# An antibody interface with a helix-turn-helix protein

The target is a helix-turn-helix domain-containing protein from Bacteroidota, possibly just one domain of it.

Target sequence: MNDHLVEKFEKVLEFYFNDDEELQKGLPTVQNLADQLHISASYLSDMLRSLTGLNTQQHIHNRFIETAKGILSTTDLSVSEIAYHMGFDYPQSFTRLFKSKTNQTPLEFRHSFN

Starting antibody Fv: VH: QVQLQQSGAELVRPGTSVKISCKASGYTFSFIIWGWVKQRPGHGLEWIGDIAAEISETNYNEKFKGKATLTADTSSSTAYMQLSSLTSEDSAVYFCATIDPRSQYWGQGTTLTVSS VL: DIQMTQSSSSFSVSLGDRTTITCKASEDISRLLAWFQQKPGNAPRLLISGHGRLQTGVPSRFSGSGSGKDYTLSITSLQTEDVATYYCQQTKSDNFTFGGGTKLEIK

The predicted pose of the binder on its target:
């Protein structure tokens, strides 16, 4: 039964974002997650879309945003330090991805959070 | 396997414009930042600028403002750099690169020759 | 702009020896530094990012270190395929800047 696939996916995704060594290698790819679950990337994305309304990449980006917002709101780390911690070679790549998903910069988010 | 393929070498006259293309294939990331680098013979590397087409943001090195125009077509995974008002100083090899959270890929380079 | 200086433009090293290449930034770049290798006729190849993060497929004889303004690329047990020009790049600011390059030659 594939009813537990979403639960397994969430645990695998959580590992990639909670383990500092894995996070510093960069965000997981759809292929990384599919390999860990022993299924094809297309099957994983189809299953997630059917069960959650989002494909695998959208889940990765949502978890990225949640993780980044958590660091922004609970620490004084600079945007460059956060980008480095999350495996971005270029801080502006972090800022641009964050802005693409939230419509605001990391600093704007931090200031709005107060 | 990610590969970046640039358009072929160009031989052009001063005062004209040229458009260099860079097509990515094999990538699985939906958000791409494209960078462009200039290298003249015997010189080092210069960053020209970069574009994040998904959010319509472009950053230019001040030295290249007015010289380079960066665009991208996300549906074809292709980035473009237009160089205008060409002079002999624009003769160089131009590279495109992608900057994504996991890795960085480079095109093979496009040689531009501006002959008088 | 953050200026990046590589003090040596070239030097010669024997096969099998250890070599270091230095790079100095005009201001603190918080370890946001990349090292590139470029062979004639080829695109630059990213070796190390974040001052010490070795890229996939890069031999372990390459390593990076440093902090603040001062950074070093080390190559142990030099091989013939390591003959190239090496560039540092700061990635802290939006206007990325490269060092002038250091050409590595075999004696």
């Amino acid at each position: 039964m594939n009813d537990h696939l979403v639960e397994k996916f969430e645990k695998v995704l959580e590992f990639y974002f909670n383990d500092d060594e894995e996070l510093q290698k960069g965000l997981p790819t759809v292929q990384n997650l599919a390999d860990q679950l022993h299924i094809s990337a297309s099957y994983l994305s189809d299953m997630l879309r059917s069960l959650t309304g989002l494909n695998t990449q959208q889940h990765i980006h949502n978890r990225f945003i949640e993780t980044a917002k958590g660091i922004l709101s609970t620490t004084d780390l600079s945007v460059s330090e956060i980008a480095y911690h999350m495996g971005f070679d270029y801080p502006q790549s972090f800022t641009r991805l964050f802005k693409s998903k939230t419509n605001q910069t990391p600093l704007e988010f931090r200031h709005s959070f107060n | 396997q990610v590969q970046l393929q640039q358009s072929g070498a160009e031989l052009v006259r001063p005062g004209t414009s040229v458009k260099i293309s860079c097509k990515a294939s094999g990538y699985t990331f939906s958000f791409i930042i494209w960078g462009w680098v200039k290298q003249r013979p015997g010189h080092g590397l210069e960053w020209i600028g970069d574009i994040a087409a998904e959010i319509s943001e472009t950053n230019y090195n001040e030295k290249f403002k007015g010289k380079a125009t960066l665009t991208a077509d996300t549906s074809s995974s292709t980035a473009y750099m237009q160089l205008s008002s060409l002079t002999s100083e624009d003769s160089a090899v131009y590279f495109c690169a992608t900057i994504d959270p996991r890795s960085q890929y480079w095109g093979q380079g496009t040689t531009l020759t501006v002959s008088s | 702009d953050i200026q990046m200086t590589q003090s040596s433009s070239s030097f010669s090293v024997s096969l099998g020896d250890r070599t270091t290449i230095t790079c100095k930034a005009s201001e603190d770049i918080s370890r946001l530094l990349a090292w590139f290798q470029q062979k004639p006729g080829n695109a630059p190849r990213l070796l190390i990012s974040g001052h010490g993060r070795l890229q996939t497929g890069v031999p372990s004889r390459f390593s990076g270190s440093g902090s603040g303004k001062d950074y070093t690329l080390s190559i142990t047990s030099l091989q013939t395929e390591d003959v190239a020009t090496y560039y540092c790049q700061q990635t802290k600011s939006d206007n990325f800047t490269f060092g002038g390059g250091t050409k590595l030659e075999i004696k």

Numbering runs sequentially along each chain, and residues without a heavy-chain or light-chain label belong to the target. Every structure here is modelled, and each effect on binding comes from a computed interface score rather than an experiment.

The starting design straddles a target loop, Gly87 to Tyr90, and the helix after it. Light-chain Ser49, Arg53 and Thr91 make polar contacts with Asp89, while both chains surround Tyr90. On the helix, heavy-chain Phe31, Ile33 and Ile55 lie against Arg96, which forms salt bridges with heavy-chain Asp50 and Glu57. This design is the first baseline, the best so far, on which new edits are made and judged.

## Around the target's central loop

Changing light-chain serine 49 to histidine and light-chain phenylalanine 96 to glutamate is predicted to destabilize the complex. The framework serine hydrogen-bonds to Asp89, and the CDR-L3 phenylalanine rests against Tyr90 and Gln92. Neither replacement can be placed reliably. A charge beside the tyrosine ring may be costly, but either edit could be responsible, and the baseline stays.

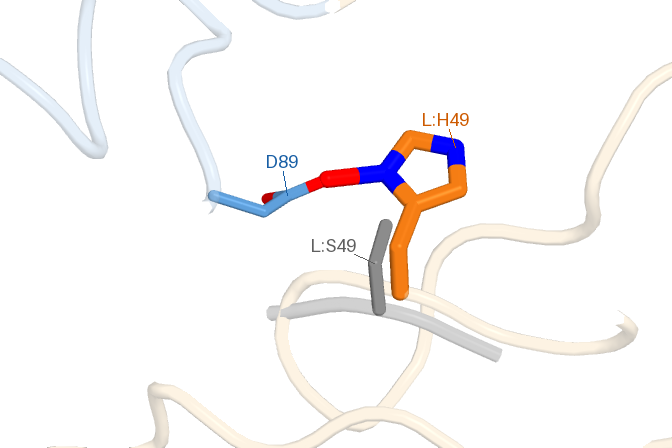
Light-chain serine 49 to histidine near Asp89, with the old side chain gray, the new one orange and target residues blue. Only one of the repeated predictions is pictured each time, with dashes for its possible hydrogen bonds; the text goes by what most predictions agree on, which may be fewer bonds.

With heavy-chain arginine 102 to glutamine, computed binding goes up. The CDR-H3 arginine reaches along Gly26 to Thr29, hydrogen-bonding to the backbone there and to Asn32; glutamine keeps only a contact with Thr29. Meanwhile, heavy-chain Asp100 gains contact with Phe88 and a hydrogen bond to the Asp89 backbone, despite their like charges. The shorter, neutral residue may let CDR-H3 settle differently. This design becomes the baseline.

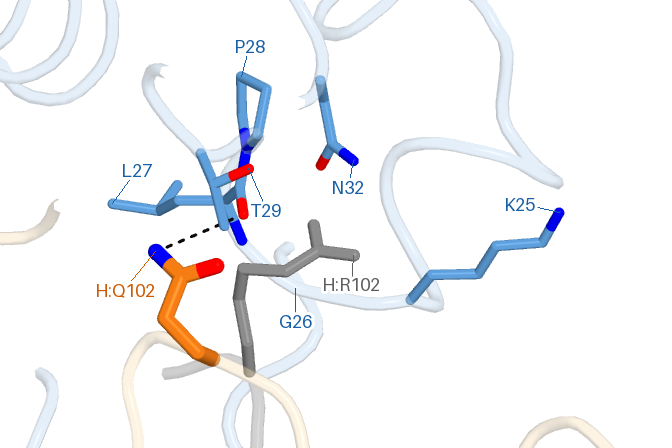
Heavy-chain arginine 102 to glutamine beside target Lys25 to Thr29 and Asn32.

The design with light-chain glutamine 89 to isoleucine and light-chain phenylalanine 96 to serine is far inferior by the score. Both CDR-L3 replacements only graze Tyr90, giving up a hydrogen bond and aromatic packing, and heavy-chain Asp100 loses its new contacts. Tyr90 probably needs closer company than these shorter side chains offer. Both edits are dropped.

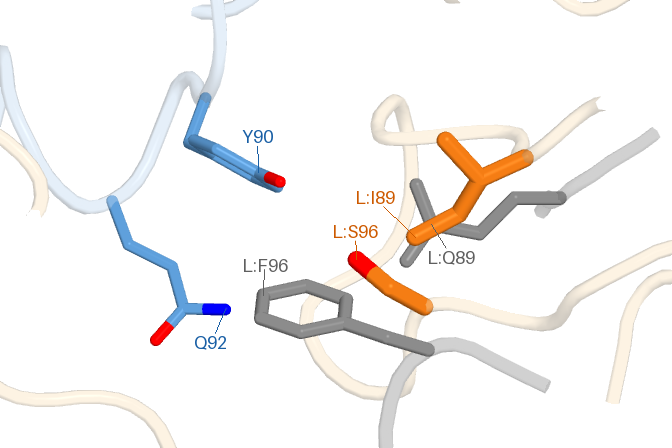
Light-chain glutamine 89 to isoleucine and phenylalanine 96 to serine, with Tyr90 and Gln92.

Pairing heavy-chain aspartate 50 to asparagine with light-chain phenylalanine 96 to methionine is predicted to boost binding. In CDR-H2, the salt bridge to Arg96 becomes a hydrogen bond. Methionine, flexible and hydrophobic, stays against Tyr90 but leaves Gln92. The pose shifts: heavy-chain Ile55 and Glu57 pack against Lys99, and heavy-chain Pro101 forms a backbone hydrogen bond with Asp89 as the heavy-chain Asp100 contacts disappear. The gain may lie in this reseating, and both edits enter the baseline.

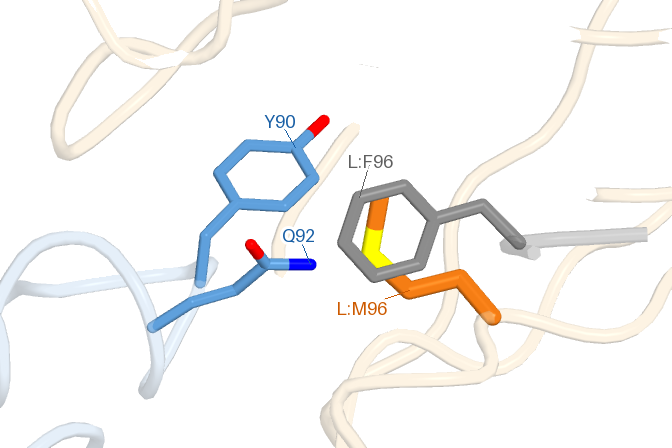
Light-chain phenylalanine 96 to methionine beside Tyr90 and Gln92.

## The Arg96 helix and the light-chain contacts

Computed binding goes down with heavy-chain isoleucine 55 to threonine and light-chain arginine 53 to threonine. The CDR-H2 isoleucine touches Arg96, Lys99 and Ser100, while the CDR-L2 arginine pairs with Asp89 and hydrogen-bonds to the Gln24 backbone. Neither threonine holds a lasting contact, suggesting too little reach at one or both sites. The baseline stands.

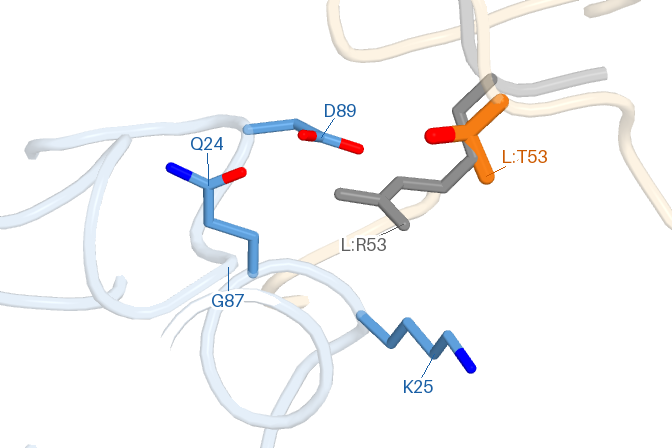
Light-chain arginine 53 to threonine near Gln24, Lys25, Gly87 and Asp89.

Light-chain threonine 91 to tryptophan leaves computed binding about the same. This CDR-L3 position trades its hydrogen bond to the Asp89 backbone for packing against Asp89, and still touches Tyr90. Heavy-chain Gln102 gains contacts while heavy-chain Gln104 loses Tyr90, so gains and losses may cancel. Threonine stays.

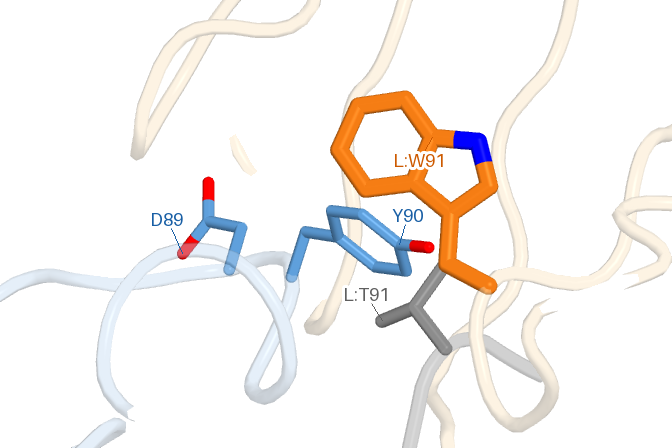
Light-chain threonine 91 to tryptophan beside Asp89 and Tyr90.

Heavy-chain serine 30 to alanine makes no real difference to the score. Either side chain merely brushes His61 and Leu97 from CDR-H1, so the hydroxyl appears to contribute little. The edit is not kept.

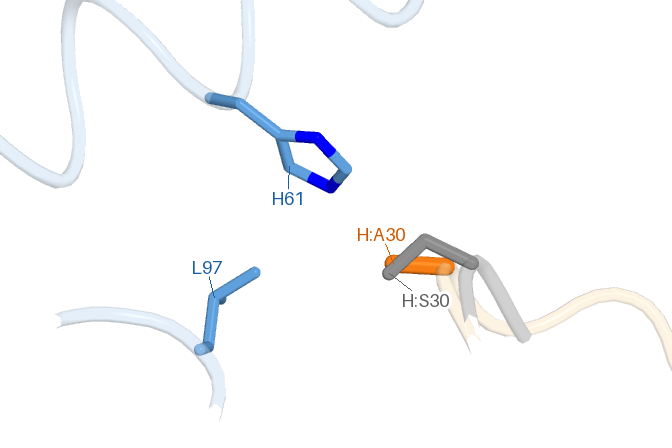
Heavy-chain serine 30 to alanine near His61 and Leu97.

Heavy-chain isoleucine 33 to lysine is predicted to destabilize the complex severely. The CDR-H1 isoleucine offers a nonpolar surface to Ser93 and Arg96. Lysine touches Gln92 and Arg96 but brings a positive charge close to the arginine's own, and packing against Lys99 is lost nearby. Repulsion is the likely cause, and isoleucine remains.

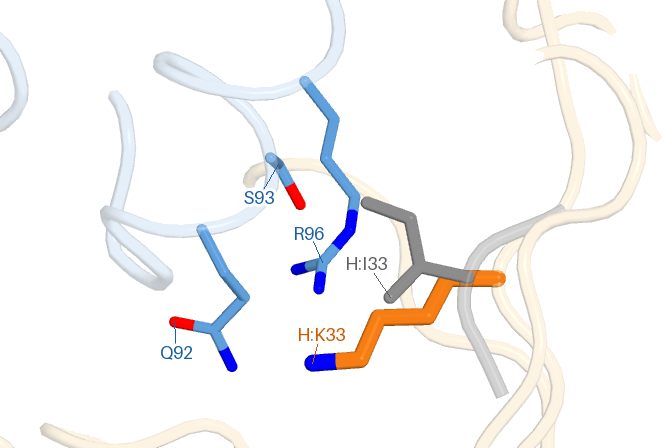
Heavy-chain isoleucine 33 to lysine with Gln92, Ser93 and Arg96.

Together, heavy-chain serine 30 to threonine and light-chain arginine 31 to lysine leave computed binding essentially unchanged. Threonine remains at the fringe, just reaching His61, Leu97 and Lys101. In CDR-L1, lysine lies against Tyr84 as arginine does. These conservative edits change little and are not adopted.

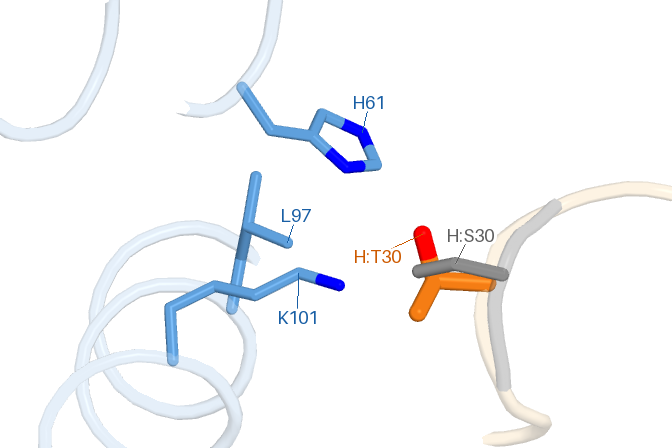
Heavy-chain serine 30 to threonine near His61, Leu97 and Lys101.

## CDR-L2, the framework and the helix face

Combining light-chain glycine 50 to glutamine with light-chain aspartate 94 to glutamate is predicted to diminish binding sharply. The CDR-L3 glutamate preserves a salt bridge to Arg96. Where the CDR-L2 glycine hardly meets Tyr84 and Asp89, glutamine presses against Asp89 and Tyr90 and adds a backbone hydrogen bond. However, light-chain Arg31 loses Tyr84 and light-chain Leu32 loses Asp89. Crowding is plausible, though the edits are not separated, and both are discarded.

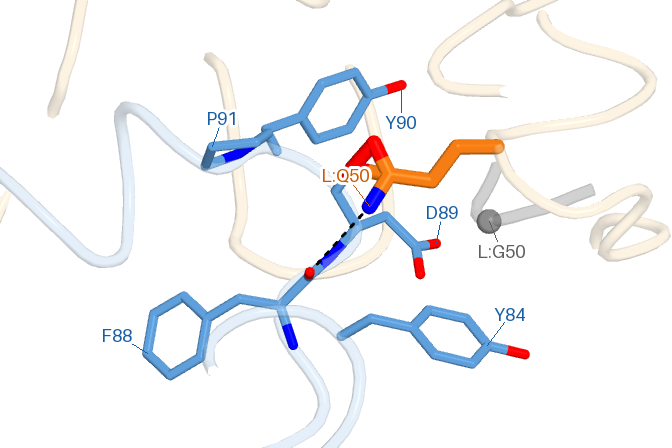
Light-chain glycine 50 to glutamine beside Tyr84 and Phe88 to Pro91.

Computed binding falls steeply with heavy-chain asparagine 59 to aspartate and light-chain serine 49 to tryptophan. The CDR-H2 aspartate turns a marginal contact with Arg96 into a salt bridge. Tryptophan spreads over Lys25 and Gly87 to Asp89, but lacks serine's hydrogen bond to Asp89. The pose moves, and heavy-chain Pro101 and Gln102 lose their hydrogen bonds to the central loop. The bulky ring may be displacing CDR-H3. The baseline holds.

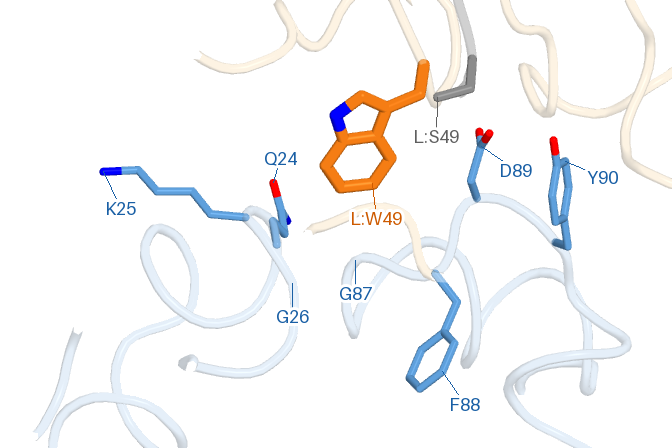
Light-chain serine 49 to tryptophan with Gln24 to Gly26 and Gly87 to Tyr90.

A design carrying heavy-chain phenylalanine 31 to tyrosine and heavy-chain aspartate 100 to glutamine scores about level with the baseline. The CDR-H1 ring exchanges Arg96 and Leu97 for Lys101 while keeping Ser100, apparently an even trade. The CDR-H3 position scarcely reaches Tyr90 and Ser93 with either residue. Neither edit is retained.

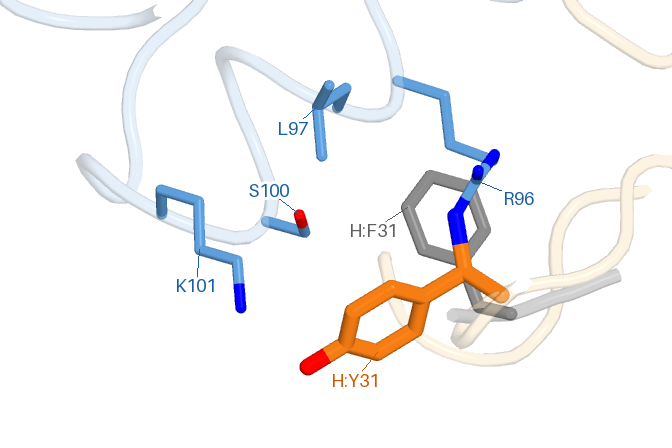
Heavy-chain phenylalanine 31 to tyrosine beside Arg96, Leu97, Ser100 and Lys101.

## The interface flanks and CDR-H3

Heavy-chain isoleucine 55 to glutamine, together with light-chain arginine 31 to phenylalanine, is predicted to stabilize the complex. Glutamine gives up Lys99 and Ser100 but stays against Arg96 and hydrogen-bonds to its backbone. Phenylalanine takes over the Tyr84 contact, putting one aromatic ring against another. Either could explain the gain, which comes despite losing the salt bridge from light-chain Asp94 to Arg96. Both edits join the baseline.

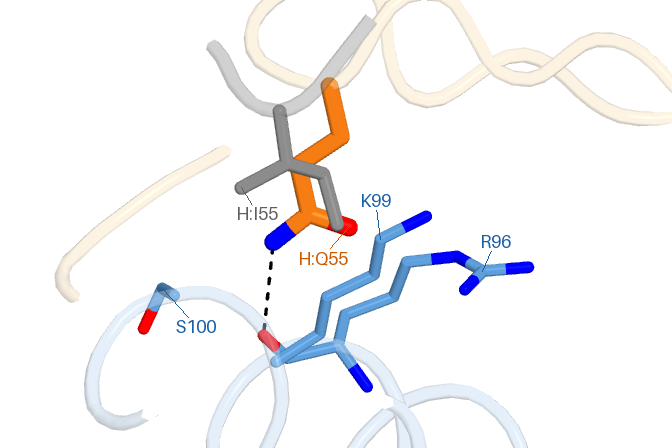
Heavy-chain isoleucine 55 to glutamine with Arg96, Lys99 and Ser100.

Light-chain glycine 50 to aspartate is far inferior by the score. It replaces a faint contact with a carboxylate against the negatively charged Asp89, while light-chain Phe31 loses Tyr84 and light-chain Leu32 loses Ser80. Because neutral glutamine here also accompanies a large drop, lack of room is the likely shared problem, perhaps compounded by charge. Glycine stays.

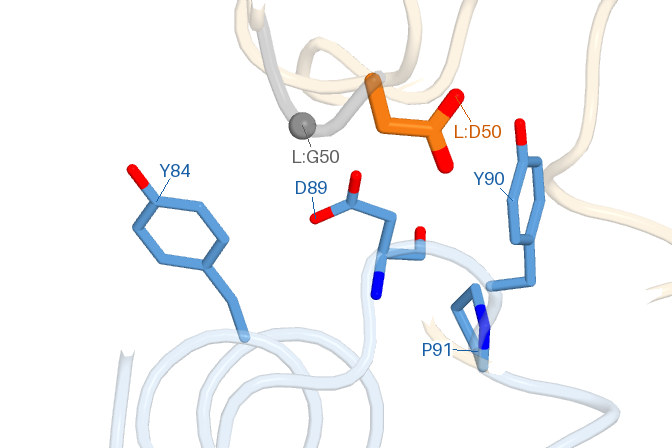
Light-chain glycine 50 to aspartate near Tyr84, Asp89, Tyr90 and Pro91.

Changing heavy-chain serine 103 to phenylalanine and light-chain arginine 53 to lysine is predicted to diminish binding. The CDR-H3 position only skims Tyr90 before and after, and lysine keeps both the Asp89 salt bridge and the hydrogen bond to the Gln24 backbone. The contacts do not explain the decline. Both edits are set aside.

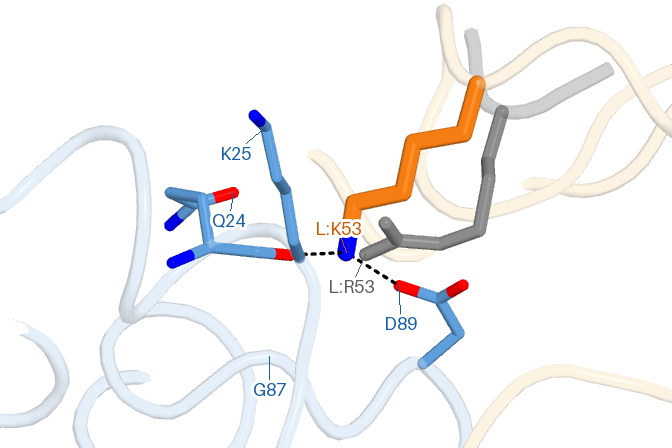
Light-chain arginine 53 to lysine with Gln24, Lys25, Gly87 and Asp89.

Heavy-chain proline 101 to phenylalanine leaves computed binding roughly where it is. The ring extends this CDR-H3 position's packing from Phe88 to Leu27, Ser93 and Leu97, and the backbone hydrogen bond with Asp89 survives. Heavy-chain Phe31 loses Ser100 and heavy-chain Gln55 no longer packs against Arg96, perhaps offsetting the gain. Proline remains.

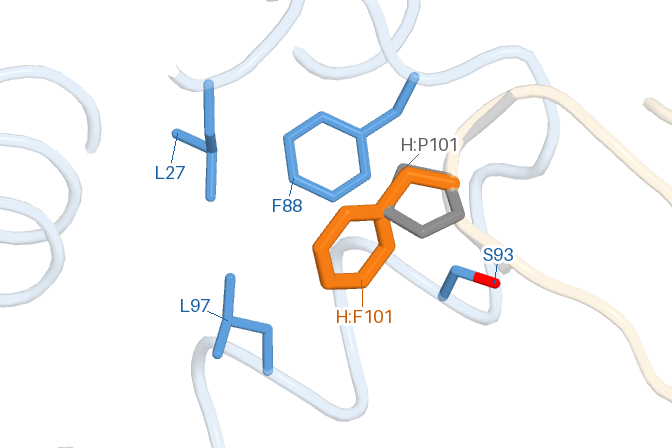
Heavy-chain proline 101 to phenylalanine among Leu27, Phe88, Ser93 and Leu97.

## What this target wants

The best design carries heavy-chain Asn50, Gln55 and Gln102 with light-chain Phe31 and Met96. It is far superior to the start by the score, and its interface is predicted with confidence.

Final sequence: VH: QVQLQQSGAELVRPGTSVKISCKASGYTFSFIIWGWVKQRPGHGLEWIGNIAAEQSETNYNEKFKGKATLTADTSSSTAYMQLSSLTSEDSAVYFCATIDPQSQYWGQGTTLTVSS VL: DIQMTQSSSSFSVSLGDRTTITCKASEDISFLLAWFQQKPGNAPRLLISGHGRLQTGVPSRFSGSGSGKDYTLSITSLQTEDVATYYCQQTKSDNMTFGGGTKLEIK

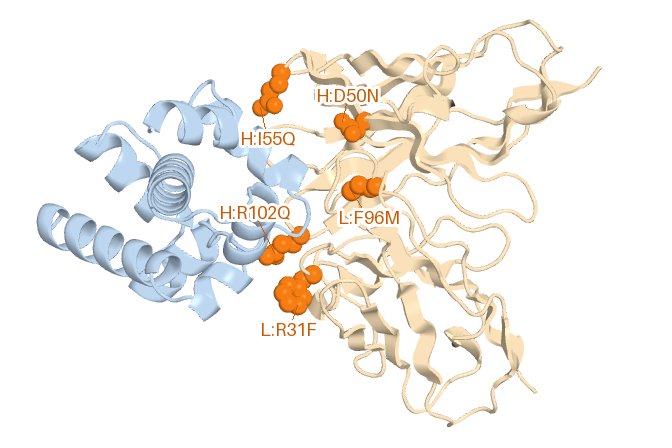
The final complex, with the target pale blue, the binder pale orange and side chains that differ from the start as orange spheres.

At Asp89, the predictions favor a small hydrogen-bonding residue at light-chain 49, arginine at light-chain 53, and a backbone partner at heavy-chain 101, followed by glutamine rather than arginine at heavy-chain 102. Tyr90 suits hydrophobic neighbors such as heavy-chain Ile99 and light-chain Met96, with a hydrogen bond from heavy-chain Gln104. Tyr84 accepts an aromatic partner at light-chain 31.

Along the Arg96 helix, the favored arrangement is an aromatic ring at heavy-chain 31, a nonpolar residue at heavy-chain 33, glutamine at heavy-chain 55, and heavy-chain Glu57 bridging Arg96 and Lys99. Several of these preferences rest on paired edits or on contacts never varied, so they are tentative.

The predictions argue against positive charge at heavy-chain 33, replacing glycine at light-chain 50, bulk at light-chain 49, and shortening the side chains around Tyr90. Extra contacts or salt bridges alone do not ensure better computed binding; the favored designs keep both the central loop and the helix closely engaged.